The target is the putative 13.2 kDa HIT-like protein in the hisE 3' region.

Target sequence: MSNKSYDGNNIFAQILRGELPCEKVHENERVLAFYDKYPDAPVHILVVPKSQYTSYDDFILKASAEEIVNFFKTVREITHKYNGYRLVTNYGENGEQVIPHFHVNILGGKRLGKHVSL

Starting nanobody, numbered sequentially along the chain: QVKLEESGGGSVQAGGSLRLSCAASGHTIKYYLMGWFRQVPGKEREGVARIANGGTTTWYADSVRDRFTISQDNAKNTVYLQMNSLKLEDTAIYYCTLKLSSVGWGSGGGAVWGQGTQVTVSS

A model of the two together, with the target as the first chain:
């Protein structure tokens, strides 16, 4: 399966360029976090790297070790105040990835129950 | 405010075809996961097909794979479901959905729903 080139027209890219608004949770040099507009849980935060990675797979293959560590430490800076949460990132058709910009969903704020429905 | 309006439902004999349409307003569908669910009265809603990534990524339930085709026209802000080789078990109310995130797709949680359009397949 060949890697897909990055499509800069996706909604996260537009948010990162300031072309669309978002409700910011956290931001540093390389990472932006904001609330999902259509949340699946009382806490639903999207964490995205500012650089152009299409997926978790793309991020792990192409980002430096420093960038990878910084990204997940940033996720922890957001999550540490919540009493239980789930981190979800989707890839590909079976993973149901919708937006082709790597992101992690932070879900919480209630007992989340069964995540996968088959 | 997002609104979804389904059309194209109706009655058809088994083996026939119908094309459902879903016109969206308030959001540009190109940037969202669009999809179709169906519901037989008294049963839970089930996902039928979805389309994302500007129209380039699709998924189909096994029961409709190779018979149904989802597509979108970004200029008209409209999603379509072409239903071919219809079977009696395809009889249901069909709902269009719009969702930003794919987390929990199968349940329909966190989605905007249309009002539904009836499809009835007879022998």
């Amino acid at each position: 399966m060949s890697n897909k080139s990055y499509d800069g027209n996706n909604i996260f890219a537009q948010i990162l360029r300031g072309e669309l608004p978002c409700e910011k949770v956290h931001e540093n040099e390389r990472v932006l976090a904001f609330y999902d507009k259509y949340p699946d849980a009382p806490v639903h935060i999207l964490v995205v790297p500012k650089s152009q990675y299409t997926s978790y797979d793309d991020f792990i293959l192409k980002a430096s070790a420093e960038e990878i560590v910084n990204f997940f430490k940033t996720v922890r800076e957001i999550t540490h105040k919540y009493n239980g949460y789930r981190l979800v990132t989707n890839y590909g058709e079976n993973g149901e990835q919708v937006i082709p910009h790597f992101h992690v969903n932070i879900l919480g704020g209630k007992r989340l129950g069964k995540h996968v429905s088959l | 405010q997002v609104k979804l309006e389904e059309s194209g439902g109706g009655s058809v004999q088994a083996g026939g075809s119908l094309r459902l349409s879903c016109a969206a307003s308030g959001h540009t569908i190109k940037y969202y996961l669009m999809g179709w669910f169906r519901q037989v009265p008294g049963k839970e809603r089930e996902g039928v097909a979805r389309i994302a990534n500007g129209g380039t990524t699709t998924w189909y339930a096994d029961s409709v794979r190779d018979r149904f085709t989802i597509s979108q026209d970004n200029a008209k802000n409209t999603v379509y479901l072409q239903m071919n080789s219809l079977k009696l078990e395809d009889t249901a109310i069909y709902y269009c959905t719009l969702k930003l995130s794919s987390v929990g797709w199968g349940s329909g949680g966190g989605a905007v729903w249309g009002q539904g359009t009836q499809v009835t397949v007879s022998s």

All structures and binding outcomes here are computed predictions, and none has been measured.

## Step 1: V103F

The V103F variant brings no predicted gain and no loss. The replacement puts an aromatic ring in place of a small branched side chain in the nanobody's CDR3. Neither version settles convincingly on the target, so there are no contacts to interpret, and the starting sequence remains the working design.

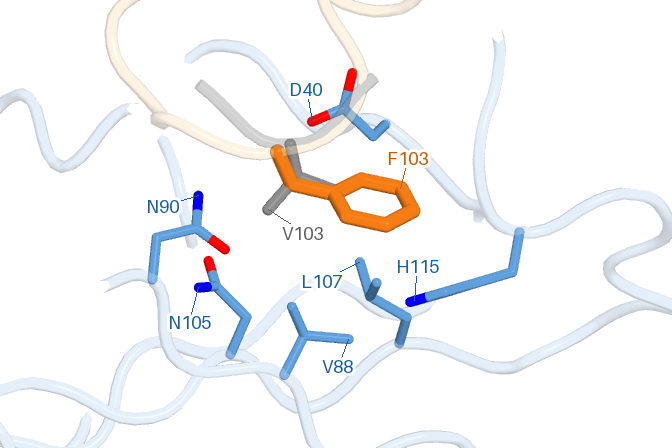
V103F near target D40, V88, N105 and L107, with the old side chain in gray, the new one in orange and target residues in blue. These views use one predicted model apiece and draw its polar contacts as dashes; a bond that most other predictions lack is treated as absent in the text.

## Step 2: K99Y

What K99Y does, basically, is reduce predicted binding. This CDR3 position trades a flexible, positively charged side chain for a neutral ring. The lost charge could matter, but with no reliable placement for either version that is only a guess. We keep the lysine.

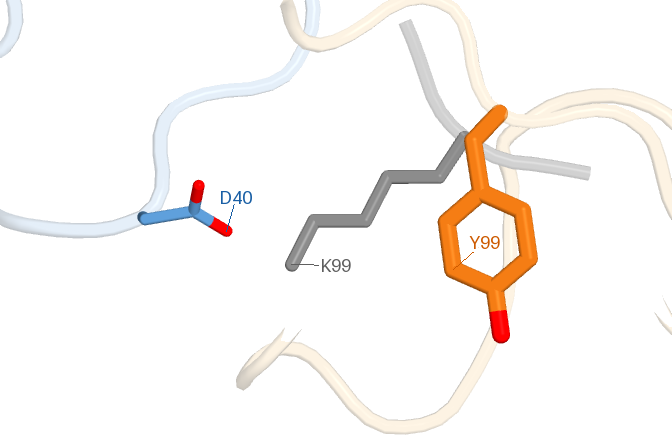
K99Y beside target D40.

## Step 3: Y32F

The Y32F variant is modelled as about equal to the working design in binding. It keeps the ring of this CDR1 residue and removes only the hydroxyl. The docking stays uncertain, which leaves the hydroxyl's role open, and the replacement is set aside.

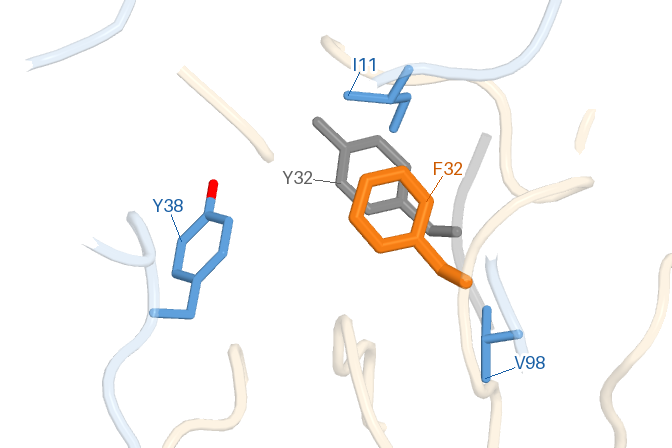
Y32F with target I11, Y38 and V98.

## Step 4: Y31K

The Y31K variant is one to drop, as it is predicted to bind the target worse. A broad aromatic side chain in CDR1 gives way to a slender, charged one. Neither complex is defined well enough to say whether losing the ring or adding the charge is responsible.

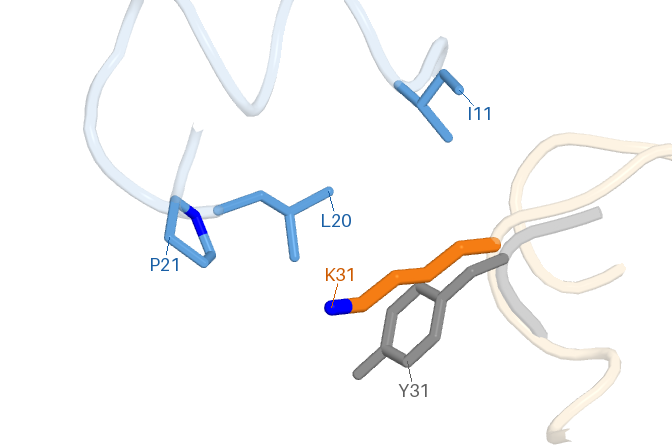
Y31K near target I11, L20 and P21, with the old binder laid onto the new pose.

## Step 5: Y31V

What Y31V does is lower the expected binding. Valine is uncharged and hydrophobic, but much shorter than tyrosine. We still have no trustworthy contacts, though the lysine and valine results together suggest that the large ring is useful here. Y31 stays in the working design.

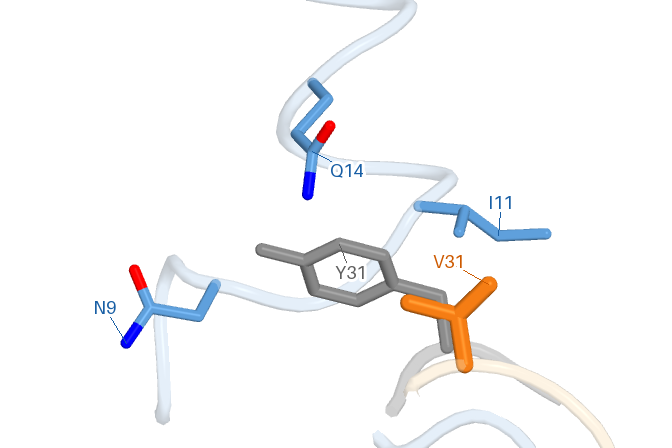
Y31V with target N9, I11 and Q14.

## Step 6: K99G

The K99G variant is a weaker predicted binder than the working design, and we discard it. Glycine removes the side chain and loosens the CDR3 backbone. The binding mode remains unresolved, but since both a bulky and a minimal neutral residue fall short, lysine's charge or reach may be contributing.

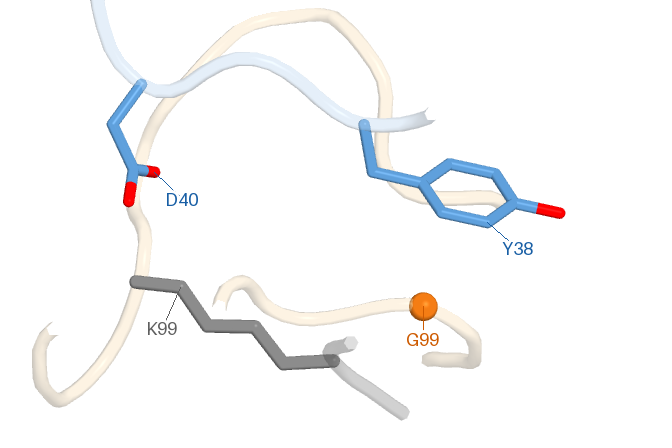
K99G near target Y38 and D40.

## Step 7: S102M

With S102M there is no real gain and no real loss in the prediction. A short polar side chain in CDR3 becomes a long, nonpolar one. The nanobody has no well-defined position on the target either way, so we learn little about the site and retain the serine.

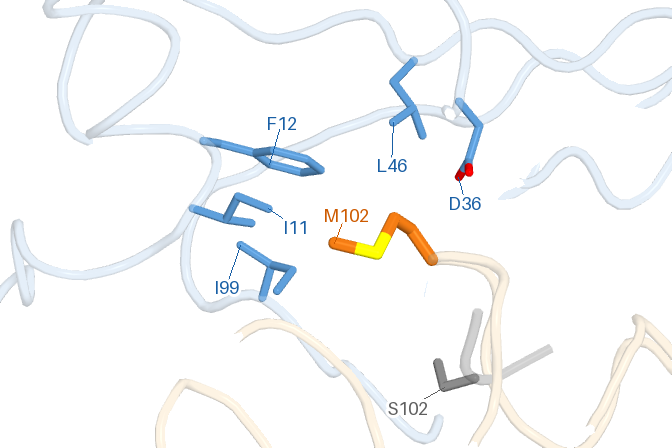
S102M near target I11, F12, D36, L46 and I99, with the old binder laid onto the new pose.

## Step 8: S101N

What S101N does is boost predicted binding by a large margin. Where the serine version had no dependable placement, we now have an interface to read: N101, in CDR3, hydrogen-bonds to target D36 and packs against target I99.

Asparagine reaches farther than serine, and its amide can both donate and accept hydrogen bonds. That plausibly suits a site where a carboxylate lies near a hydrophobic side chain, and may anchor the loop. The S101N variant becomes the working design.

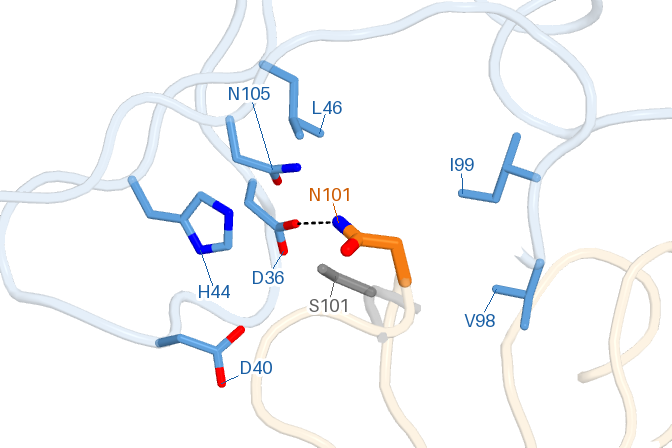
S101N among target D36, D40, H44, L46, I99 and N105.

## Step 9: T57K

The T57K variant is computed to be a far weaker binder than the working design. Neither threonine nor lysine at this CDR2 position makes a lasting contact with the target, yet the nanobody shifts. Its L100 leaves target I11 and D36 for Y38, and its N101 exchanges target D36 for hydrogen bonds to D40 and the Y38 backbone.

The displaced CDR3 may account for the loss, but the contacts do not explain why a lysine here would move it. T57 stays.

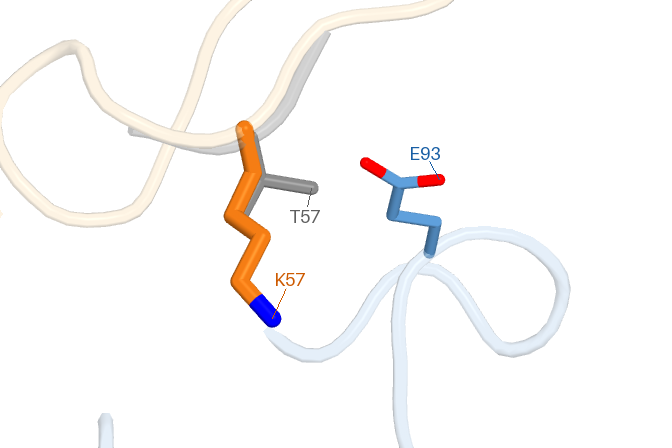
T57K and target E93, with the old binder laid onto the new pose.

## Step 10: V103L

The V103L variant is a clear drop, predicted to bind far worse. In CDR3, valine rests against N105 and L107 on a target strand. Leucine keeps those neighbors and also reaches target D40, H44 and V88. Meanwhile, the nanobody's S102 loses its hydrogen bond to target N90, and its L100 gives up target D36 and picks up Y38.

The longer side chain touches more of the target but seems to disturb the rest of the loop. Phenylalanine made little difference here earlier, though that was before there was a settled fit to disturb.

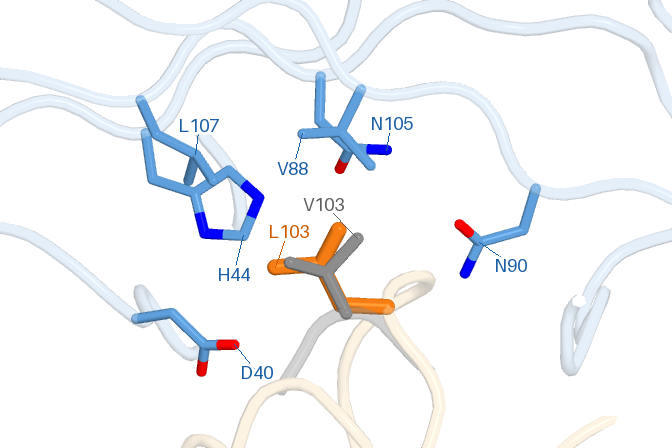
V103L with target D40, H44, V88, N90, N105 and L107.

## Step 11: I29N

What I29N does, basically, is leave predicted binding where it was. The CDR1 isoleucine has no persistent target contact, and asparagine only grazes target I11. The pose does shift: the nanobody's K30 forms a salt bridge with target D7, and its Y31 packs against and hydrogen-bonds to that same aspartate.

In exchange, the nanobody's H27 loses its hydrogen bond to target Y38, its Y31 leaves target N9, and its Y32 leaves target I11. The gains and losses apparently cancel, and we keep I29.

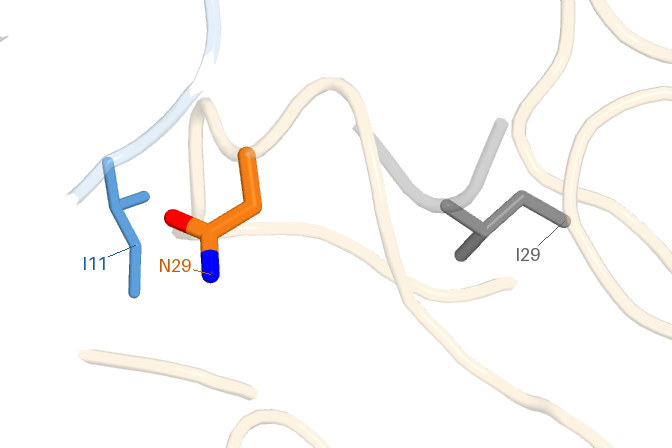
I29N beside target I11, with the old binder laid onto the new pose.

## Step 12: S102G

The S102G variant is a much weaker binder than the working design, by prediction. The CDR3 serine hydrogen-bonds to target N90 and the backbone of E96, and lies against target E96 and V98. With glycine, the complex no longer has a reliable pose at all.

Glycine offers no hydroxyl and lets the backbone move more freely, and either could unsettle the loop. Methionine's neutral result came on a design that was not yet docked, so it cannot separate these explanations. The serine is retained.

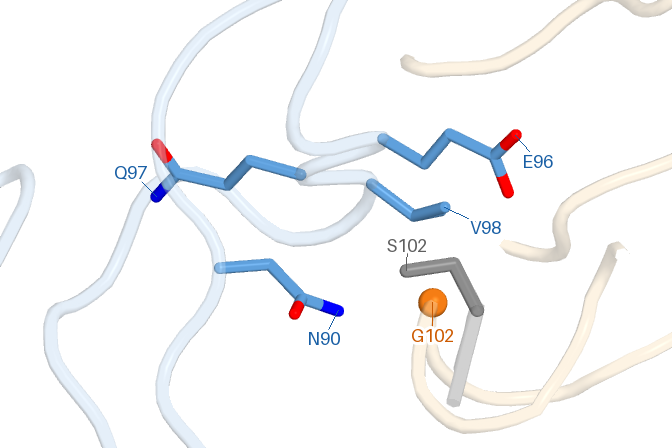
S102G with target N90, E96, Q97 and V98.

## Step 13: L33F

The L33F variant is another to drop, with far worse modelled binding. This CDR1 leucine packs against target V98, and phenylalanine touches both V98 and E96. The nanobody then moves much as it did with T57K: L100 goes from target I11 and D36 to Y38, and N101 goes from target D36 to D40 and the Y38 backbone.

The larger ring probably does not fit against this target loop without pushing CDR3 out of place.

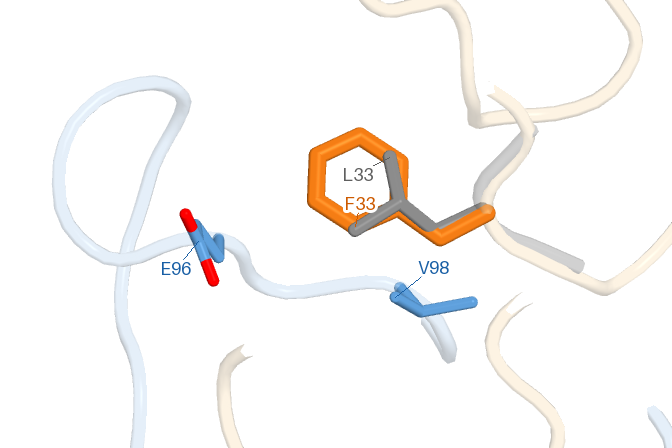
L33F against target E96 and V98, with the old binder laid onto the new pose.

## Step 14: Y31W

What Y31W does is raise predicted binding sharply. Tyrosine at this CDR1 position packs on target N9, I11 and Q14. Tryptophan keeps all of these, extends to target N10 and L20, and adds a hydrogen bond to Q14. Elsewhere, the nanobody's L100 gains target F12, while its L33 loses target V98 and its S102 loses the bond to target N90.

The indole offers a broad face and an NH donor, which seems well matched to this mix of hydrophobic and amide side chains. That reading also fits the poorer results with lysine and valine, which lack a ring. Y31W joins S101N in the working design.

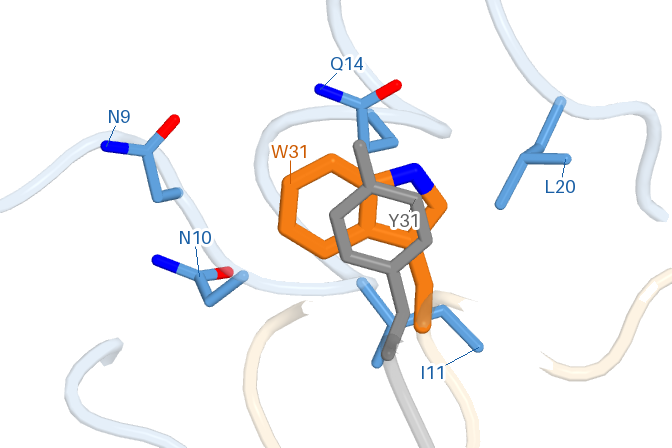
Y31W against target N9, N10, I11, Q14 and L20.

## Step 15: G110N

The G110N variant is expected to be a far weaker binder than the working design. The CDR3 glycine only brushes target Y38, P39 and D40, whereas asparagine hydrogen-bonds to the backbone of Y38 and P39. The pose shifts, bringing the nanobody's R50 against target E96, its W59 against target E93, and its R65 into a salt bridge with E93.

At the same time, the nanobody's V2 leaves target Y38, its W31 leaves target L20, and its N53 loses a hydrogen bond to the target's V98 backbone. There may be too little room for a side chain here, or the loop may need glycine's flexibility. We keep G110.

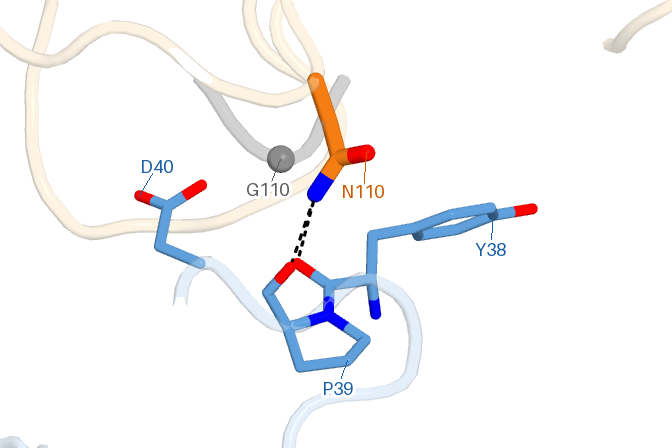
G110N next to target Y38, P39 and D40.

## Step 16: L98I

The L98I variant is dropped, with a large predicted loss of binding. Leucine, at the base of CDR3, packs against target Y38, while isoleucine holds no consistent contact. As the nanobody shifts, its V2 also loses target Y38, its N53 loses the target's V98 backbone, and its L100 leaves target I11. Both L100 and N101 move onto target Y38, with N101 hydrogen-bonding to its backbone.

The two isomers are about equally hydrophobic, so shape is the likely cause. Isoleucine branches closer to the backbone and may be unable to meet the ring as leucine does.

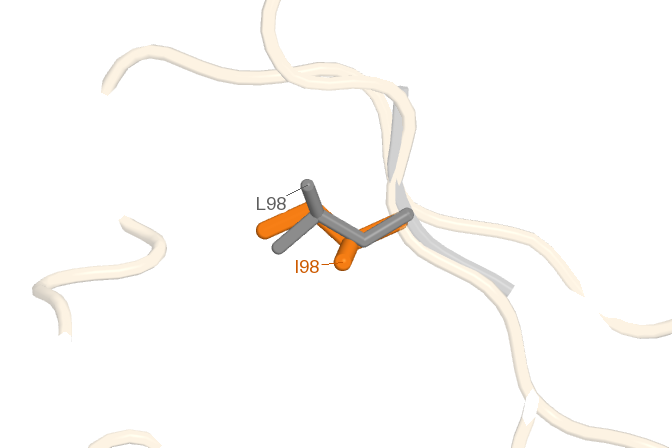
L98I, with the old binder laid onto the new pose and no target residue close enough to be drawn.

## The final design

The best design of the run carries S101N and Y31W. It is predicted to bind far better than the starting nanobody, and its modelled interface is a confident one.

Final sequence: QVKLEESGGGSVQAGGSLRLSCAASGHTIKWYLMGWFRQVPGKEREGVARIANGGTTTWYADSVRDRFTISQDNAKNTVYLQMNSLKLEDTAIYYCTLKLNSVGWGSGGGAVWGQGTQVTVSS

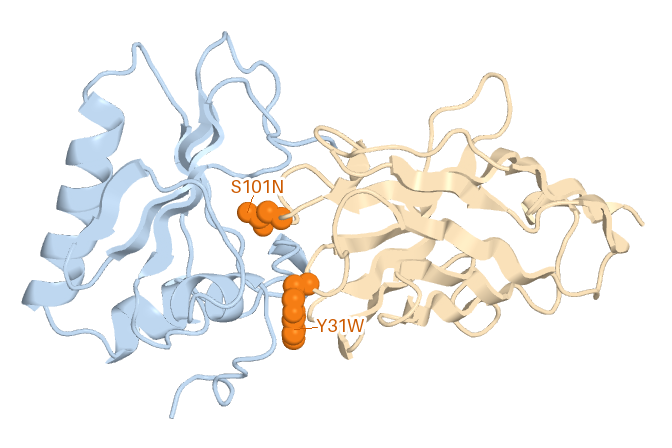
The whole final complex, with the target in pale blue, the nanobody in pale orange and the side chains that differ from the start as orange spheres.

## What this target wants

The predictions favor a large aromatic side chain at nanobody position 31, with tryptophan the best of those tried, covering the target patch from N9 to L20. Next to it, the nanobody's Y32 and L100 pack on target I11, and L100 also meets target F12 and D36. Target Y38 is the other focus, hydrogen-bonded by the nanobody's Q1 and H27 and enclosed by its V2, H27, Y32, L98 and V112. Of these last positions, 98 specifically prefers leucine to isoleucine.

In CDR3, the models favor asparagine at 101, which in the final complex packs on target I99 and hydrogen-bonds to target H103 and N105 in place of D36. They also favor lysine at 99, whose salt bridge with target D40 may explain why neutral residues fared worse. A small polar serine at 102 and a compact valine at 103 complete this stretch, meeting the target's E96 backbone and N105 respectively. From CDR2, N53 holds the target's V98 backbone.

Once the nanobody is docked, the predictions argue against extra bulk at 33 or 103, glycine at 102, asparagine at 110 and lysine at 57. Several of these add contacts and still lose ground, often as the nanobody's L100 slides toward target Y38. What the models favor is new contact that leaves CDR3 seated and L100 against target I11.